Student: A phenylalanine stands out at this site, on a strand beside an isoleucine and near a tyrosine. It belongs to a helix-turn-helix domain-containing protein from Wohlfahrtiimonas, and the binder is a nanobody, numbered sequentially along its chain.

Target: MTKKSLTNKLVYMLDILSHTSLNKLEAPRYGDTCINSTKSELEAKGCKFDHVDEMIPNRFGSESKFRRYYLIFIPEHLQKELDEYRKEKSAQPSKVKAPHSGTK

Starting nanobody: QVQLQESGGGLVQAGGSLRLSCAASGRFGVFISMGWYRQAPGKERELVATISLRGNTYYADSVRGRFTIARDNAKNTVYLQMNSLNPEDTAVYYCNALEINPHSPRILAYWGQGTQVTVSS

In silico complex, binder last:
């Protein structure tokens, strides 16, 4: 299997997903307008997810179903890319903000 | 606070079997994932197997077909059945659990102290 490189956006979102569960209502706060696409791209590269369905009351007296995604497995080659990304991020000057997904 | 306690490690001859157990205790919600990692001397810690709340299993390629992970949700216990052991399986095996936080999107990770598995030739 050949080694693959993550885009700046994907490695940023992988970092977020490694410690944060998300549903589609929350992902835009991190600059990710389509969490399903991000999940599918990471799955294609070997990541594994699980989910829990949440029922959220709506304004019309019923409930809407939203899927909350949990990253539960990162393959070794992506973990190495994630570790490298984290090392580079921590080396930034204290004044500079961490990268946002929209600024890569 | 959550505590993970591993058991079942030890010394075994190549070709033999061991069954690891890890029981969670304390105050906790739901474990979305439970699993096993291992670290051999001079090597990085690596994932061995995980099992999700829905029962989906994932295995490292090096153990697929030889190891089986299972969980007992009622006892909050995860098991690793290790068959056809070889000396390269020698490592400290660590239990891992991922708890979902009902009031936050944060995932809380817990680790056991580890149990030694030694496979002699």
């Amino acid at each position: 299997m050949t080694k693959k490189s993550l885009t700046n956006k994907l490695v940023y979102m992988l970092d977020i997903l490694s410690h944060t569960s998300l549903n589609k209502l929350e992902a835009p706060r991190y600059g990710d307008t389509c969490i399903n696409s991000t999940k599918s791209e990471l799955e294609a590269k070997g990541c594994k997810f699980d989910h829990v369905d949440e029922m959220i009351p709506n304004r019309f007296g019923s409930e809407s179903k939203f899927r909350r995604y949990y990253l539960i497995f990162i393959p070794e080659h992506l973990q190495k890319e994630l570790d490298e990304y984290r090392k580079e991020k921590s080396a930034q000057p204290s004044k500079v903000k961490a990268p946002h997904s929209g600024t890569k | 606070q959550v505590q993970l306690q591993e058991s079942g490690g030890g010394l075994v001859q190549a070709g033999g079997s061991l069954r690891l157990s890890c029981a969670a205790s304390g105050r906790f919600g739901v474990f979305i994932s439970m699993g096993w990692y291992r670290q051999a001397p001079g090597k990085e810690r690596e994932l061995v197997a995980t099992i999700s709340l829905r029962g989906n299993t994932y295995y490292a390629d090096s153990v697929r077909g030889r190891f089986t992970i299972a969980r007992d949700n009622a006892k909050n216990t995860v098991y690793l059945q290790m068959n056809s052991l070889n000396p390269e399986d020698t490592a400290v095996y660590y239990c891992n659990a991922l708890e979902i936080n009902p009031h936050s999107p944060r995932i809380l990770a817990y680790w056991g102290q580890g149990t030694q598995v030694t496979v002699s030739s």

Tutor: Every structure and binding effect we discuss is computed, not measured. The starting design has no reliable docked position, so we cannot yet say what it touches.

Student: Take glycine in place of the binder's His103, in CDR3. Better, worse or a tie?

Tutor: A predicted tie. The nanobody still finds no convincing placement, so we keep the starting design.

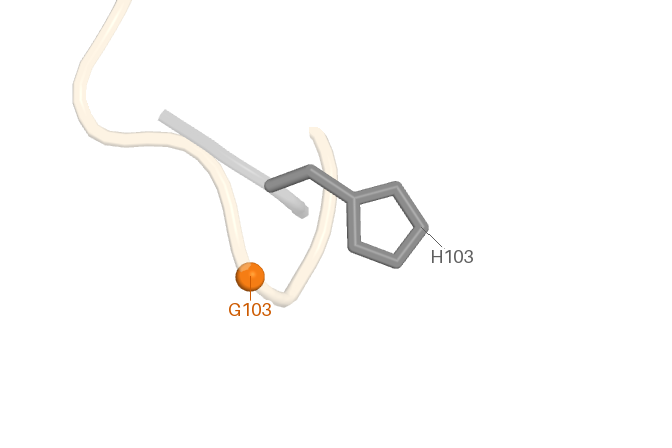
Glycine in place of His103, with no target residue near enough to draw; close-ups show old side chains in gray, new ones in orange and target residues in blue. Each close-up shows one of several predicted models, with close polar atoms joined by dashes; the text counts only contacts that most of the models share.

Student: Next come arginine in place of Ser33 in CDR1, proline in place of Thr50 in CDR2 and leucine in place of Ile107 in CDR3. Do they make the association less stable?

Tutor: No, it is predicted to become more stable, and this variant becomes the current lead. A defined complex appears. Arg33 hydrogen-bonds to the backbone of target Leu71 and rests against Ile72, while Pro50 meets Ile72 and Phe73. Leu107 pairs backbones with target His19 and contacts His19, Thr20, Ser21 and Tyr70. Covering nonpolar surface plausibly helps, but no single swap can take the credit.

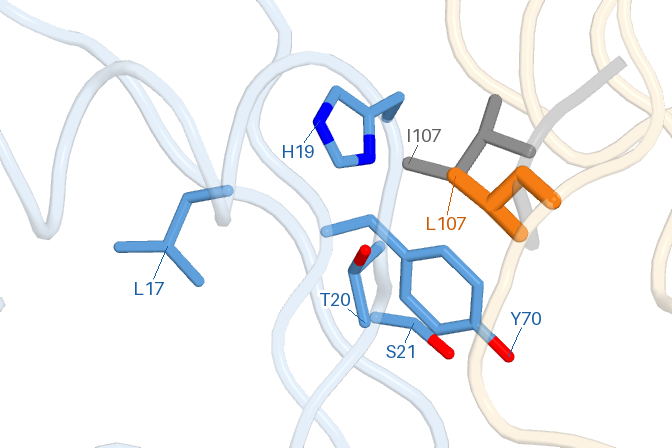
Leucine in place of Ile107, with target Leu17, His19, Thr20, Ser21 and Tyr70.

Student: Now tryptophan in place of Ile32, tyrosine in place of Pro50 and leucine in place of Arg106. Ile32 touches target Tyr70, Pro50 touches Ile72 and Phe73, and Arg106 lies against His19 and hydrogen-bonds to it. Is binding affected?

Tutor: It seems so: predicted binding weakens greatly, and the docking becomes uncertain. Two large aromatic rings may crowd the interface, though the three effects cannot be separated.

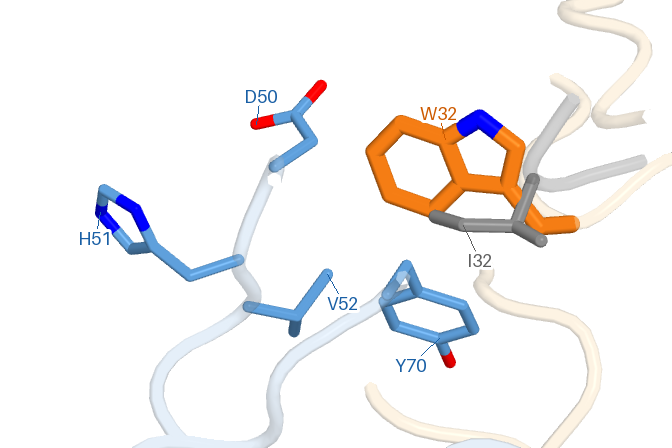
Tryptophan in place of Ile32, with target Asp50, His51, Val52 and Tyr70.

Student: Judge lysine in place of Arg54, in CDR2. The arginine lies against target Asp50, forms a salt bridge with it and hydrogen-bonds to His51. Does binding drop?

Tutor: No, it climbs sharply in the prediction, and this becomes the current lead. The nanobody shifts, Lys54 hydrogen-bonds to the backbone of target His51, and binder Ser52 stops packing against Asp50. The salt bridge is gone, so the contacts don't explain the gain. Perhaps the slimmer side chain lets the whole binder settle better.

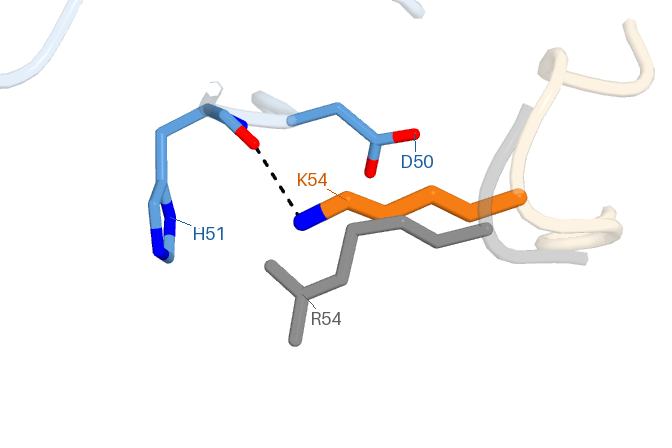
Lysine in place of Arg54, with target Asp50 and His51.

Student: Consider histidine in place of Tyr58, alanine in place of Ile100 and tyrosine in place of Pro105. Tyr58 covers target Lys48, Ile72 and Phe73, and Ile100 touches Tyr70. Pro105 contacts Glu26 and hydrogen-bonds through its backbone to Ser21. Should this set be avoided?

Tutor: Yes, modelled binding falls steeply. The binder moves: His58 hydrogen-bonds to Lys48 and keeps Phe73 but not Ile72, Ala100 has no lasting contact, and Tyr105 only grazes Thr20. Binder Pro50 also loses Phe73. New polar contacts, including a salt bridge from Lys54 to target Asp50, apparently cannot repay these combined losses.

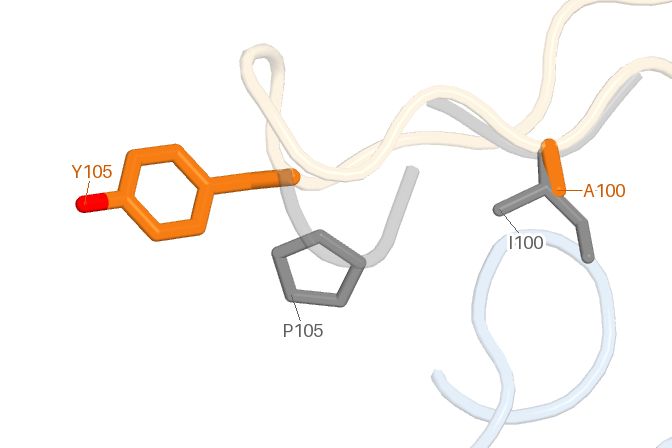
Tyrosine in place of Pro105 and alanine in place of Ile100, with no target residue near enough to draw.

Student: I'm deciding whether to order glutamate in place of Ile32, the residue against target Tyr70. Is it better or worse than the current lead?

Tutor: Much worse by prediction, with no dependable complex. A carboxylate is costly to take out of water and probably cannot replace a hydrocarbon against that ring.

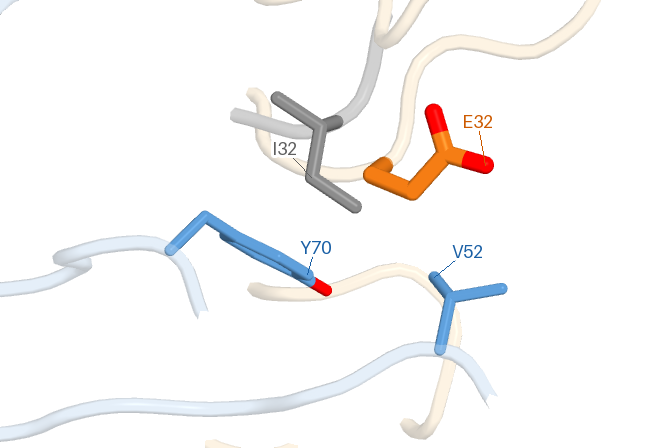
Glutamate in place of Ile32, with target Val52 and Tyr70.

Student: How would you tag isoleucine in place of Tyr58, which spans target Lys48, Ile72 and Phe73?

Tutor: Far worse, as computed, and the binder has no clear position. Being hydrophobic seems insufficient here. Tyrosine's broad ring reaches three residues, which a short branched chain probably cannot do; the smaller histidine ring also covered less.

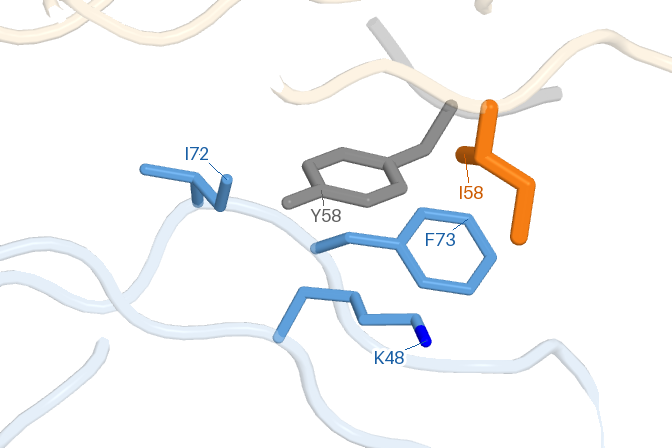
Isoleucine in place of Tyr58, with target Lys48, Ile72 and Phe73.

Student: Does isoleucine in place of Pro105, which bonds to target Ser21 and touches Glu26, destabilize the association?

Tutor: Yes, it is expected to be much less stable, with no trustworthy docking. Proline restricts its own backbone, and may hold CDR3 in the shape that meets Ser21.

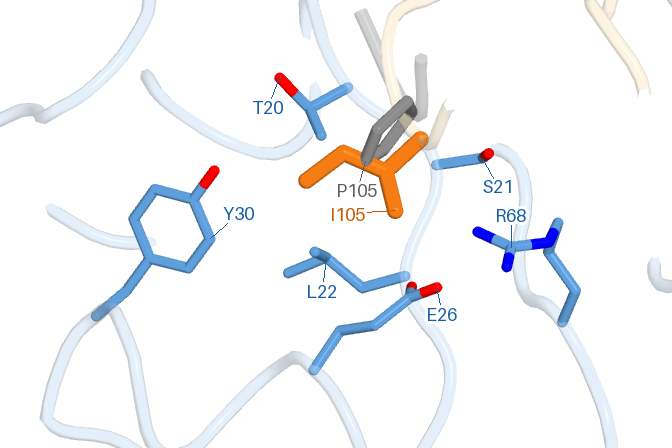
Isoleucine in place of Pro105, with target Thr20, Ser21, Glu26 and their neighbors.

Student: Tell me whether arginine in place of Pro105, at that same contact with Ser21 and Glu26, affects binding.

Tutor: It seems to: predicted binding weakens severely. Arg105 keeps the backbone bonds to Ser21, adds one to Thr20 and forms a salt bridge with target Glu54, but it presses against the like-charged Arg68. The binder shifts, and both Ile100 and Leu107 come off target Tyr70. This again suggests that proline's shape matters more than added polar contacts.

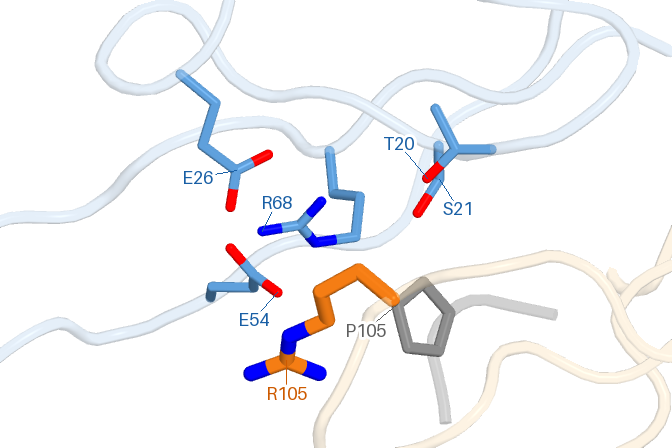
Arginine in place of Pro105, with target Thr20, Ser21, Glu26, Glu54 and Arg68.

Student: The binder's Ser52 hydrogen-bonds to target Asp50 and touches Ile72. With leucine in place of Ser52, does binding drop?

Tutor: Yes, heavily in the model, and no settled complex remains. Leucine cannot make the side-chain hydrogen bond and probably needs more room than there is.

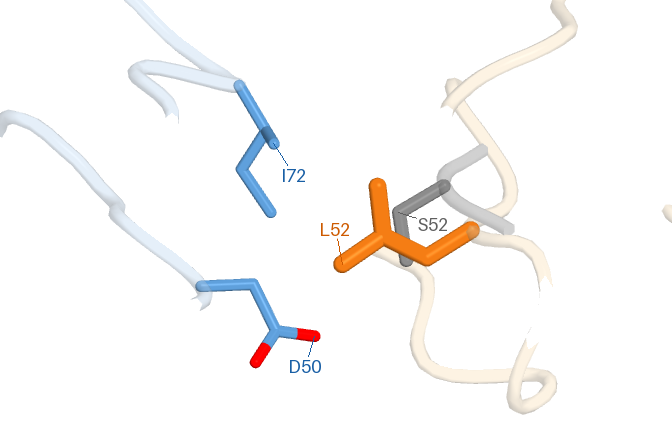
Leucine in place of Ser52, with target Asp50 and Ile72.

Student: What about threonine in place of Ser52, leucine in place of Ile100 and tryptophan in place of Arg106? The old residues contact target Asp50 and Ile72, Tyr70, and His19, respectively. Should I avoid this combination?

Tutor: Yes, predicted binding drops a long way, and the placement turns unreliable. Two swaps look conservative, but this variant alone cannot tell us which of the three is responsible.

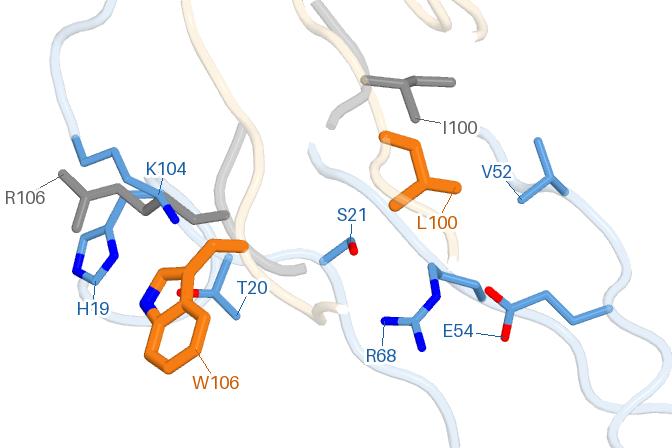
Tryptophan in place of Arg106 and leucine in place of Ile100, with target residues including His19, Thr20, Ser21 and Val52.

Student: Suppose I order isoleucine in place of Leu107, restoring the original residue. Leu107 pairs backbones with target His19 and lies against His19 and Tyr70. Better or worse?

Tutor: Far worse, according to the prediction, with no credible docking. This isolates one of the three swaps first carried forward and shows that the current lead depends on it. Isoleucine branches right beside the backbone, which may disturb both the pairing and the fit against Tyr70.

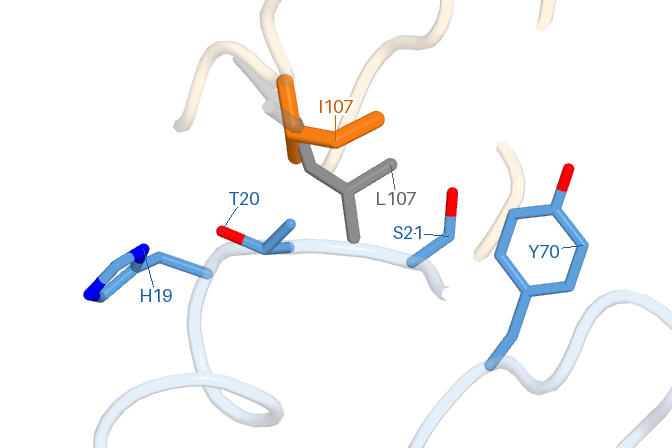
Isoleucine in place of Leu107, with target His19, Thr20, Ser21 and Tyr70.

Student: Tag threonine in place of Ser52 on its own, where serine bonds to target Asp50 and touches Ile72.

Tutor: Much worse in the model, again without a defined complex. Threonine keeps a hydroxyl, so its extra methyl is the likely problem, and with leucine this suggests a tight space. This swap alone could account for the loss in the triple variant that included it.

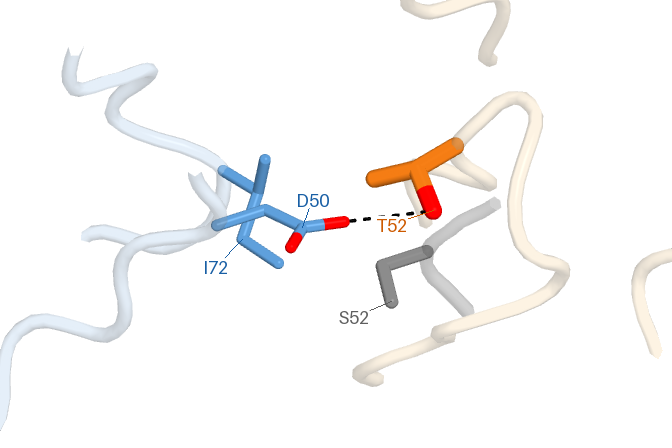
Threonine in place of Ser52, with target Asp50 and Ile72.

Student: Does glutamate in place of Pro50, which sits on target Ile72 and Phe73, make the association less stable?

Tutor: Yes, computed stability falls sharply and the binder has no firm placement. A charge probably suits that oily patch poorly. The variant with tyrosine here also lost ground, which is consistent with a need for something compact and nonpolar.

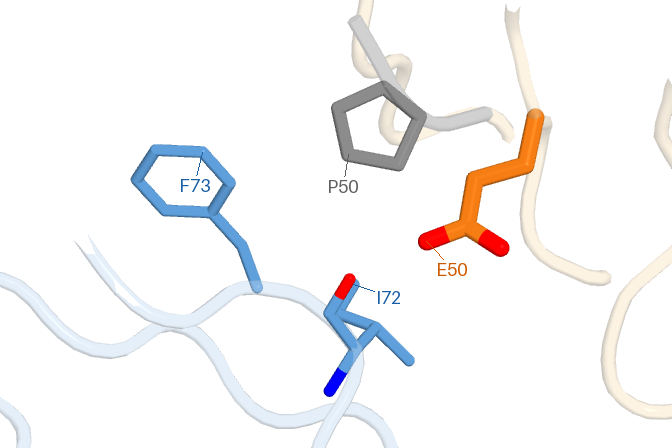
Glutamate in place of Pro50, with target Ile72 and Phe73.

Student: Does serine in place of Arg106, which lies against target His19, affect binding?

Tutor: It doesn't appear to; the prediction is about level, and the current lead stays. Ser106 only brushes His19 and Thr20, while binder Leu107 gains contact with Thr20. The long side chain seems dispensable. Leucine and tryptophan came only with other swaps, so their own effects here are unknown.

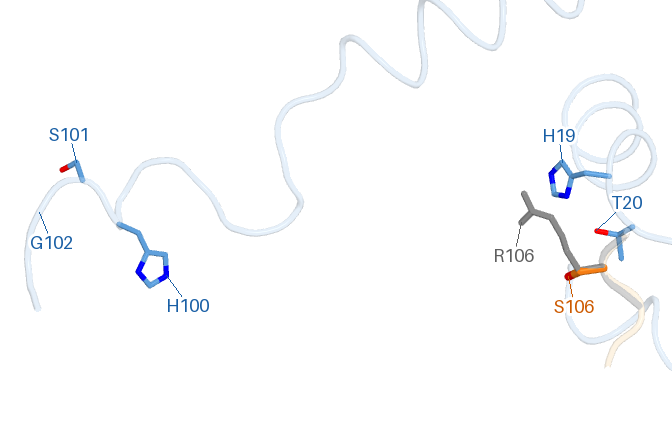
Serine in place of Arg106, with target His19, Thr20, His100, Ser101 and Gly102.

Student: Judge threonine in place of Pro105, the residue meeting target Ser21 and Glu26. Does binding drop?

Tutor: Yes, predicted binding plunges, and the docking is unresolved. Nonpolar, charged and small polar replacements all fare badly, which points to proline's backbone restraint as the likely common factor.

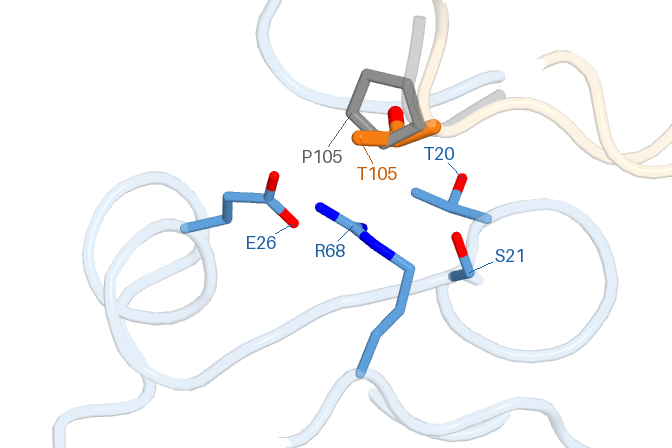
Threonine in place of Pro105, with target Thr20, Ser21, Glu26 and Arg68.

Student: Should I avoid glycine in place of Thr57, a CDR2 residue with no persistent target contact?

Tutor: No, it boosts predicted binding and becomes the current lead. Gly57 makes no lasting contact either, and binder Asn56 loses a hydrogen bond to target Asp50, so the contacts offer no explanation. Glycine might ease the loop's conformation next to Tyr58.

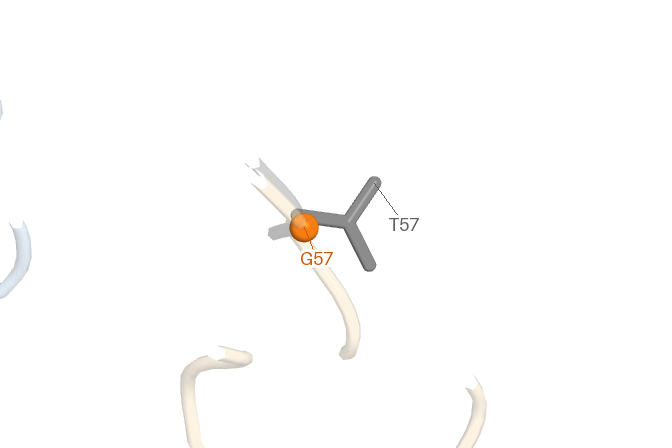
Glycine in place of Thr57, with no target residue near enough to draw.

Student: Which design is best overall?

Tutor: That one, carrying Arg33, Pro50, Lys54, Gly57 and Leu107. It is predicted to bind far better than the start, with a confidently modelled interface.

Final nanobody: QVQLQESGGGLVQAGGSLRLSCAASGRFGVFIRMGWYRQAPGKERELVAPISLKGNGYYADSVRGRFTIARDNAKNTVYLQMNSLNPEDTAVYYCNALEINPHSPRLLAYWGQGTQVTVSS

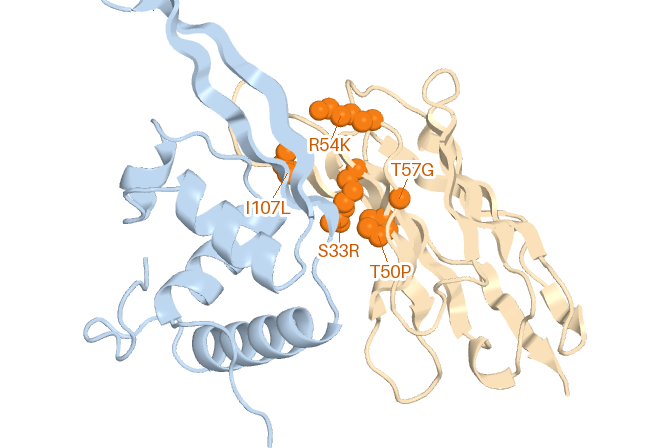
The final complex, with the target in pale blue, the binder in pale orange and side chains that differ from the start as orange spheres.

Student: So what does this target want from a binder?

Tutor: The predictions favor closely fitted cover for its strand residues. Target Ile72 and Phe73 take the binder's compact Pro50 and broad Tyr58, with Arg33 on Ile72 and framework Leu47 on Phe73. Target Tyr70 takes the aliphatic Ile32, Ile100 and Leu107. On one side, CDR3 bonds through its backbone to target His19 and Ser21, favoring leucine at 107 and proline at 105, while 106 tolerates serine. On the other, target Asp50 and His51 suit a small serine at 52 and lysine over arginine at 54, with glycine favored at nearby 57.

The predictions disfavor negative charge at binder positions 32 and 50, extra bulk at 52, isoleucine at 58 or 107, and replacing Pro105. They also caution against choosing a swap for its salt bridge if it costs the fit against Tyr70, Ile72 and Phe73.